Researcher: The target is a putative head tail adaptor, or possibly one domain of it.

Target sequence: MNVNPGELNKRIEIKTFDKKTGESILVRKCWAKITNTSGKEIIKNNVDIESVESRFLVRYSVIPVTKNMEIHFRDMIFDIQYTNEYGYSKQYVEILATFKDWNSK

Starting minibinder: SEEIKELRKTVKKLKMDLYELRDDAEILEQPKFTKLLKIFKDNPSEAEIKGMKAEQKEKIKEAKEELKEAEKKLKKAEKEEKKKKKNN

Here is the predicted structure of the unmutated complex.
Amino acid sequence: MNVNPGELNKRIEIKTFDKKTGESILVRKCWAKITNTSGKEIIKNNVDIESVESRFLVRYSVIPVTKNMEIHFRDMIFDIQYTNEYGYSKQYVEILATFKDWNSK
Amino acid sequence: SEEIKELRKTVKKLKMDLYELRDDAEILEQPKFTKLLKIFKDNPSEAEIKGMKAEQKEKIKEAKEELKEAEKKLKKAEKEEKKKKKNN
Repeated sequence: MNVNPGELNKRIEIKTFDKKTGESILVRKCWAKITNTSGKEIIKNNVDIESVESRFLVRYSVIPVTKNMEIHFRDMIFDIQYTNEYGYSKQYVEILATFKDWNSK
Repeated sequence: SEEIKELRKTVKKLKMDLYELRDDAEILEQPKFTKLLKIFKDNPSEAEIKGMKAEQKEKIKEAKEELKEAEKKLKKAEKEEKKKKKNN
């Protein structure tokens, strides 16, 4: 694992949704490295990797982050598809998320 | 200097680590966090939640100590580089 500390420089909020009230609820505020992950398999399968999918590298936290939560970055909202604890040492988490909608706020 | 560049990176990382640890601590203290955690985590006990809060406080203490040490090393390295510039 080769993480450059200065690359975690984008501010994001992770939110979840209370199904009962419809309320959006803050889970974490953190710094992230935001990249398009382009594996050769994605490119070879003719997937548009630029328009809908981003990976967020964030620090590990005792507060869990799971699929079906949202990432808010600037005025963009992403749906979290999965998370991967990177390095088994509870240091970083990689989050794959797909663009969902604009937050018009 | 490469040493100073690396020390500045380390200090920046530790400052950001500490900032996030404080953000997490704020979230853990929210009244509704316990209810939300129960929705998407295997129903943690009240004792487990108290343990999370205590662990978070200890992490913050450790992060402050690491940052202080890194800032001291950076300050020392910058002082030594200034001496070299004066001798040139």

Modeller: All structures and outcomes here are computed, not measured by experiment.

Researcher: Binder Glu6, in helix 1, has no steady target contact. In the model, does Glu6 to Met tighten or loosen the complex?

Modeller: Neither; the modelled complex is about the same. Met makes no steady contact either, which probably explains it. The starting design remains our reference, the best so far.

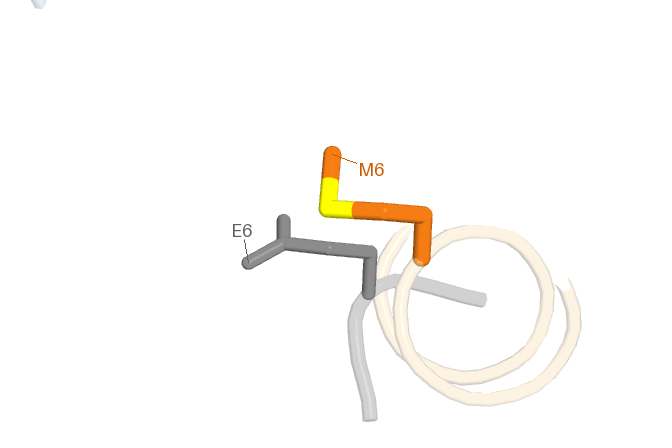
Glu6 to Met has no target residue near enough to draw; close-ups show old side chains gray, new ones orange and target residues blue. Each close-up shows one of several predicted models, with close polar atoms joined by dashes; a bond that most other predictions lack is treated as absent in the text.

Researcher: In helix 1, Asp17 forms a salt bridge with target Arg59, while Glu26 has no steady partner. Should Asp17 to Asn with Glu26 to His go into affinity maturation?

Modeller: No; the pair is predicted to undermine binding. No reliable pose emerges. Neutral Asn cannot keep the salt bridge, but either swap could be responsible.

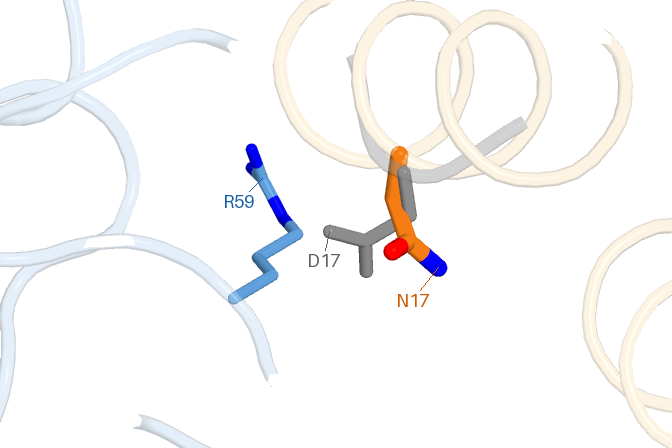
Asp17 to Asn, with target Arg59.

Researcher: In helix 2, Phe33 grazes target Ile63 and Leu36 rests on target Ile25. Does Phe33 to Gln with Leu36 to Gln sacrifice binding strength?

Modeller: Yes, predicted strength drops, and the binder's placement becomes uncertain. Polar amides are plausibly poor partners for these hydrophobic residues.

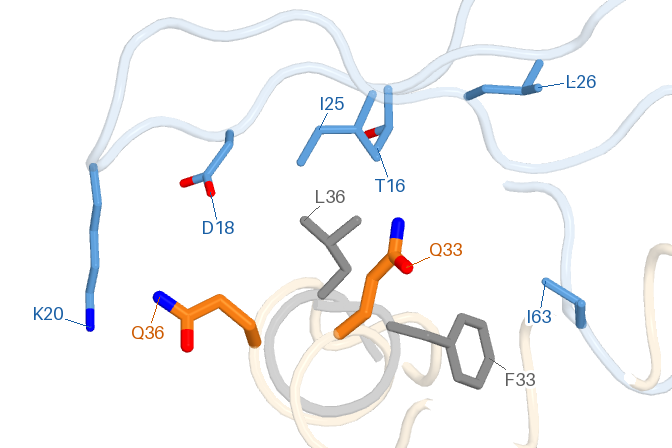
Phe33 to Gln and Leu36 to Gln, with target residues including Ile25 and Ile63.

Researcher: Asp23, in helix 1, forms salt bridges with target Arg11 and Lys29. After Asp23 to Leu, how well does this binder bind?

Modeller: Far less well, the model predicts, and it finds no dependable pose. Leu presumably leaves those positive charges facing a hydrocarbon that cannot pair with them.

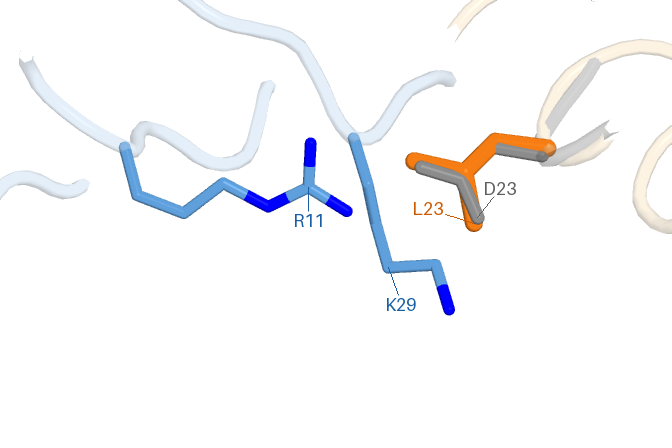
Asp23 to Leu, laid onto the earlier pose, with target Arg11 and Lys29.

Researcher: Could Asp23 to Ser weaken the interaction, together with Met52 to Leu? Met52, in helix 3, lies against target Val62.

Modeller: Yes, the predicted interaction is weaker. Ser only brushes target Arg11 and Lys29, and Leu52 loses Val62. Binder Glu20 picks up a salt bridge to Arg11, apparently too little to compensate.

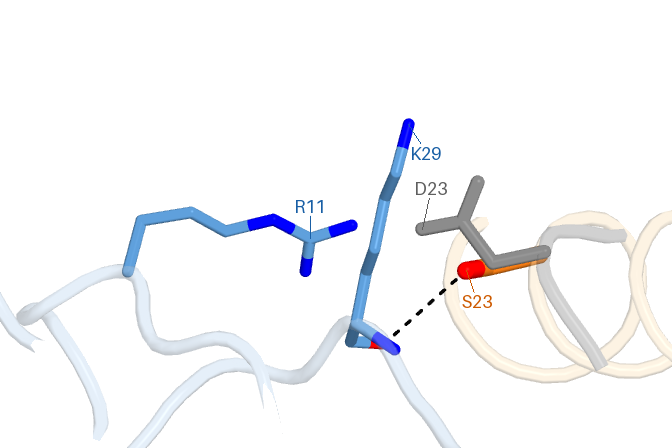
Asp23 to Ser, with target Arg11 and Lys29.

Researcher: Asp24, in helix 1, pairs with the target's Arg28, hydrogen-bonds to its Ser61 and touches its Ile63. Lys32, in helix 2, pairs with target Glu23. How does Asp24 to Glu with Lys32 to Leu fare against the reference?

Modeller: Far worse in the prediction, with no trustworthy pose. Glu keeps the charge but may be too long for this site, while Leu gives up a salt bridge. Their effects cannot be separated.

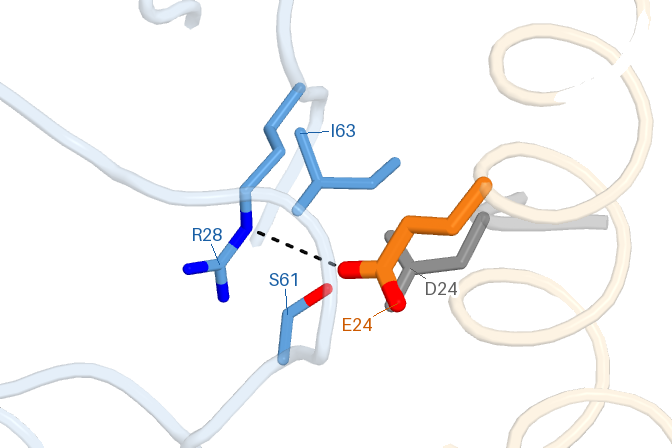
Asp24 to Glu, with target Arg28, Ser61 and Ile63.

Researcher: Lys13, in helix 1, sits against target Pro5. Does Lys13 to Met tighten or loosen the modelled complex?

Modeller: It tightens the modelled complex. Met covers both Pro5 and Gly6 of the target. An uncharged, flexible chain probably suits that nonpolar spot, and it removes a positive charge near target Arg59. This candidate becomes the reference.

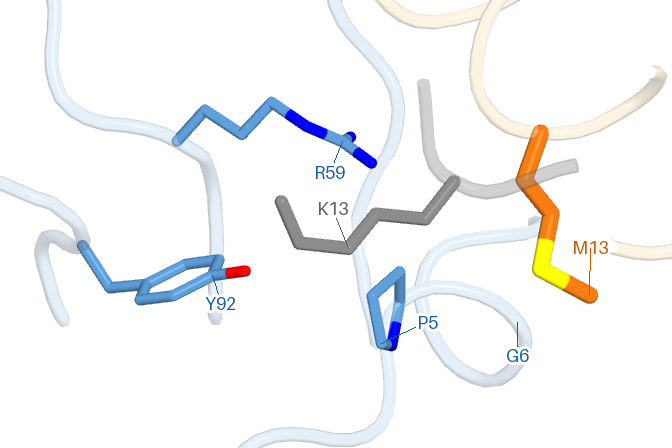
Lys13 to Met, with target Pro5, Gly6, Arg59 and Tyr92.

Researcher: Glu20, in helix 1, now pairs with the target's Arg28 and Arg59 and lies against its Cys30 and Trp31. Should Glu20 to Asp go forward?

Modeller: No; computed binding suffers. Asp pairs with target Arg11 and Arg59 and hydrogen-bonds to the Trp31 backbone, but loses Arg28 and the packing on Trp31. Reach seems to matter as well as charge.

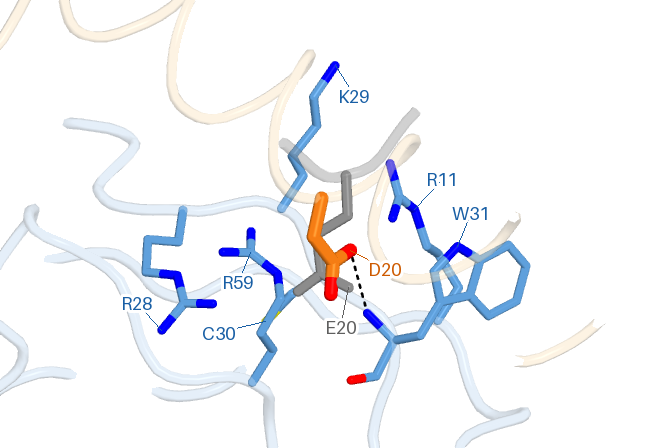
Glu20 to Asp, with target Arg11, Arg28, Trp31 and Arg59 among those drawn.

Researcher: Asp24 still holds target Arg28, Ser61 and Ile63, and Leu36 now touches target Val27. Does Asp24 to Leu with Leu36 to Met cost strength?

Modeller: Yes, a great deal of predicted strength, and no pose is convincing. I suspect Leu24, which can form neither the salt bridge nor the hydrogen bond, though Met36 may contribute.

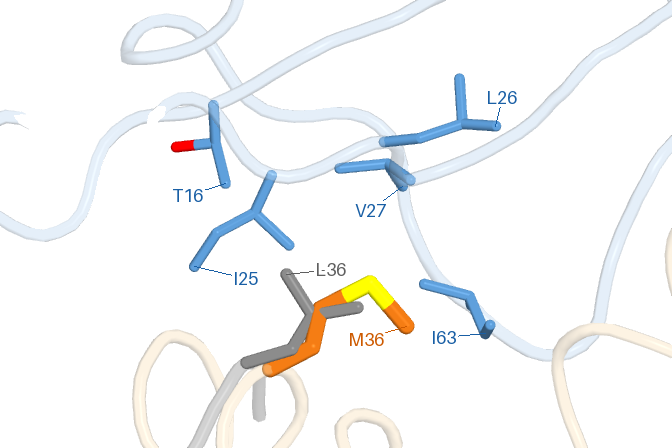
Leu36 to Met, with target residues including Ile25 and Val27.

Researcher: What if Asp24 to Leu comes instead with Asp17 to Thr, changing the residue paired with target Arg59? How well does that bind?

Modeller: It is expected to bind far less well. The binder shifts, with Thr17 merely skimming target Arg59 and Leu24 skimming Ser61 and Val62. Binder Glu26 gains a salt bridge to target Lys29, but Glu20 and Asp23 lose theirs to Arg28 and Lys29. Removing these acids seems to unsettle their neighbours too.

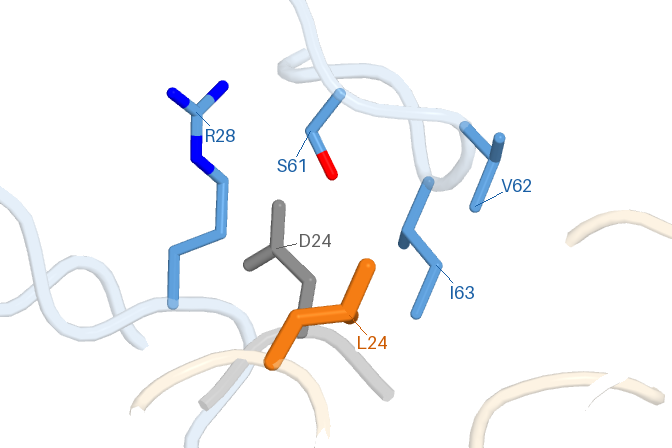
Asp24 to Leu, with target Arg28, Ser61, Val62 and Ile63.

Researcher: Could Asp17 to His with Tyr19 to Asp weaken the interaction? Asp17 pairs with target Arg59; Tyr19, also in helix 1, has no steady contact.

Modeller: Unlikely; the model predicts a stronger one. His packs against target Arg59 and hydrogen-bonds to it, while Asp19 finds no partner. Binder Met16 gains target Asn9 and a backbone hydrogen bond with Trp31, although Glu20 loses its Arg59 salt bridge. A polar ring may fit where Asn and Thr did not, but Asp19's added charge could also help. Both swaps join the reference.

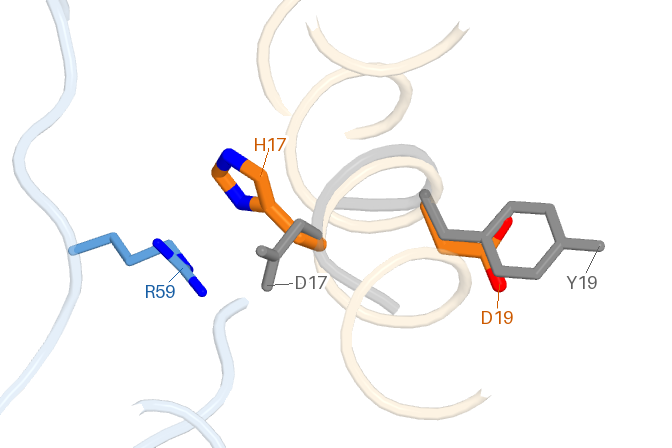
Asp17 to His and Tyr19 to Asp, with target Arg59.

Researcher: In helix 2, Thr34 has no steady contact and Phe40 rests on target Met69. How does Thr34 to Leu with Phe40 to Ile fare?

Modeller: It fares better in the prediction, and both are kept. Ile40 touches target Met69 and also Pro64, which Phe40 had lost in the previous candidate. The smaller, branched chain may fit this patch better. Leu34 makes no steady contact, but could stabilize the helix.

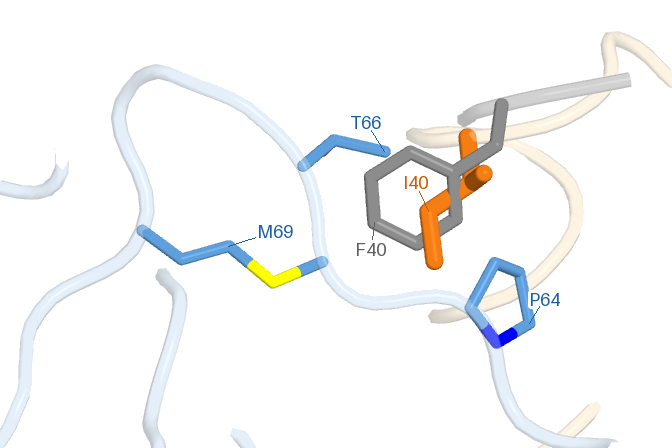
Phe40 to Ile, with target Pro64, Thr66 and Met69.

Researcher: Glu20 pairs with target Arg28, packs against Cys30 and Trp31, and hydrogen-bonds to the Trp31 backbone. Gln56, in helix 3, touches target Val62. Does Glu20 to Asn with Gln56 to Met tighten or loosen the complex?

Modeller: It greatly loosens the modelled complex. Asn keeps Cys30 and hydrogen-bonds to target Arg11, but loses Arg28 and Trp31. Met56 hardly reaches Val62. Asn lacks both Glu's length and its charge, a likely part of the loss.

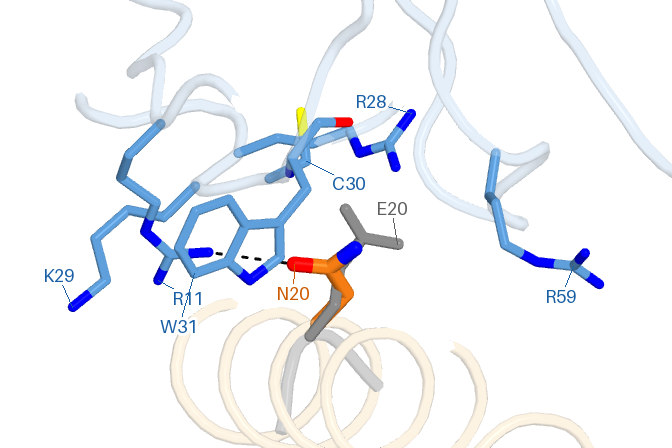
Glu20 to Asn, with target Arg11, Arg28, Cys30 and Trp31 among those drawn.

Researcher: Should Glu20 to Leu with Asp23 to Leu go forward? These change the partners of target Arg28 and Trp31, and of Arg11 and Lys29.

Modeller: No; predicted binding falls sharply. Leu20 just brushes target Arg59, and Leu23 has no steady contact. The binder moves toward target Tyr60, Tyr88 and Gln91, with Met16 leaving Trp31 and His17 leaving Arg59. The acids probably help hold helix 1 in place.

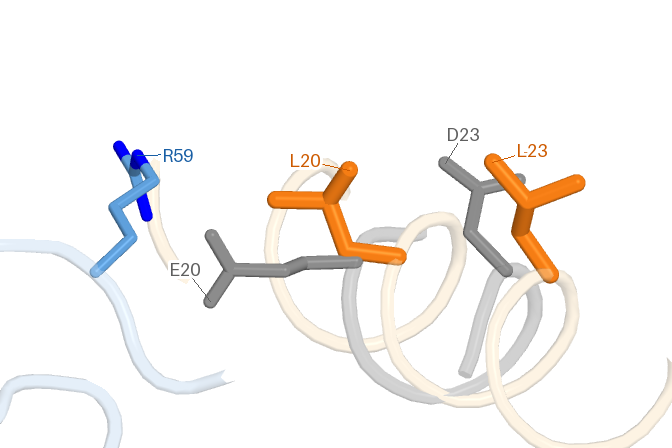
Glu20 to Leu and Asp23 to Leu, with the old binder laid onto the new pose beside target Arg59.

Researcher: In helix 3, Gln56 touches target Val62 and Lys59 touches target Tyr60. Does Gln56 to Tyr with Lys59 to Tyr sacrifice strength?

Modeller: Yes, computed strength is much lower. Tyr56 adds hydrogen bonds to target Ser61 and the Val62 backbone, but Tyr59 has no steady contact. Binder Glu20 and Asp24 lose their salt bridges to Arg28, and Asp23 its bridge to Lys29. The bulky rings may nudge helix 1 away from its partners.

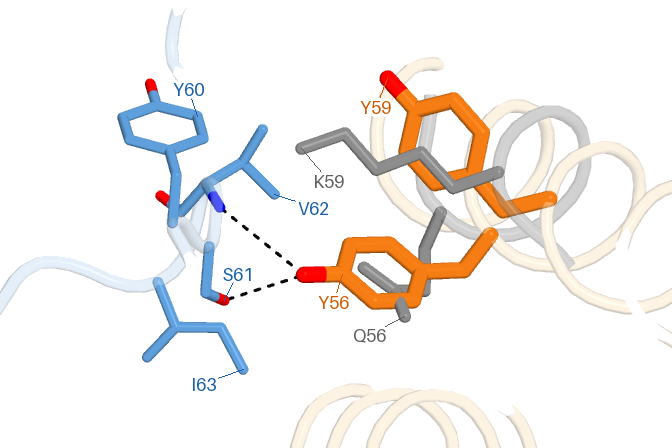
Gln56 to Tyr and Lys59 to Tyr, with target Tyr60, Ser61, Val62 and Ile63.

Researcher: Leu28, in helix 1, touches target Val62 and Ile63. After Leu28 to Val, with Lys59 to Ile at the contact with target Tyr60, how well does it bind?

Modeller: Better, the model predicts, so this becomes the reference. Val28 keeps only Ile63, while Ile59 covers target Tyr60 and Ser61. Binder Lys9 and Thr10 gain target Gly6 and Pro5, though His17 loses its hydrogen bond to Arg59 and Asp23 its bridge to Arg11. Compact hydrophobic chains may seat better against this loop, but neither swap is isolated.

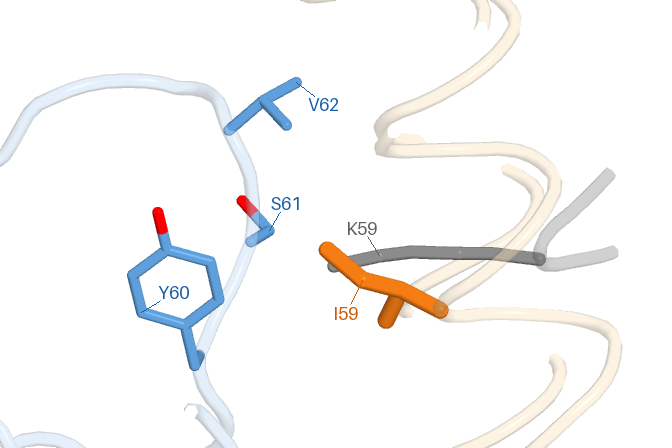
Lys59 to Ile, with target Tyr60, Ser61 and Val62.

Researcher: Ile27, in helix 1, rests on target Ile63. Could Ile27 to Val weaken the interaction?

Modeller: Unlikely; the predicted interaction stays similar. Val still reaches Ile63, so the extra methyl seems dispensable. The reference keeps Ile27.

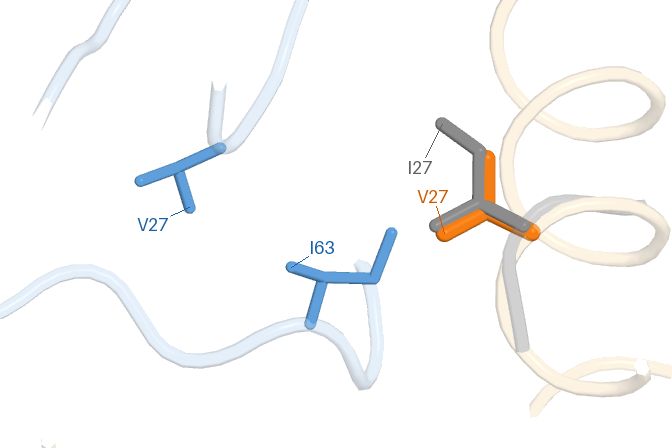
Ile27 to Val, with target Val27 and Ile63.

Researcher: Which design is best overall?

Modeller: The one combining Lys13 to Met, Asp17 to His, Tyr19 to Asp, Leu28 to Val, Thr34 to Leu, Phe40 to Ile and Lys59 to Ile. It is predicted to be far better than the start, with a confidently modelled interface.

Its sequence: SEEIKELRKTVKMLKMHLDELRDDAEIVEQPKFLKLLKIIKDNPSEAEIKGMKAEQKEIIKEAKEELKEAEKKLKKAEKEEKKKKKNN

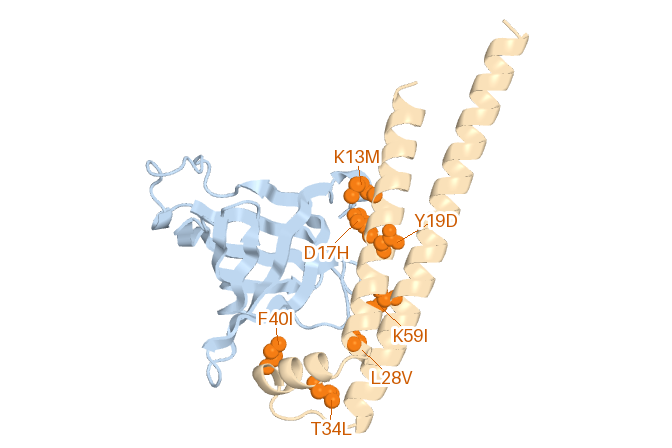
The whole final complex, with the target pale blue, the binder pale orange and side chains that differ from the start as orange spheres.

Researcher: What does this target want from a binder?

Modeller: The predictions favor acids on helix 1 facing the target's basic residues: Glu20 for Arg28 and the Trp31 backbone, and Asp24 for Arg28 and Ser61. Asp23 is favored too, although it has no steady contact in the final model. Nearby, they favor uncharged Met13 against target Gly6, Asn9 and Trp31, Met16 on Trp31, and His17 against Pro5, Leu8, Trp31 and Arg59.

Around the target's loop from Tyr60 to Pro64, and its Met69, they favor moderately sized hydrophobic chains: Ile or Val at binder position 27, Val28, Ile40, Met52 and Ile59.

They argue against shortening Glu20, replacing the acids at 20, 23 or 24 with Leu, making 33 and 36 both polar, or putting Tyr at both 56 and 59. Only Met13 improves the prediction as a lone swap; the other gains belong to pairs.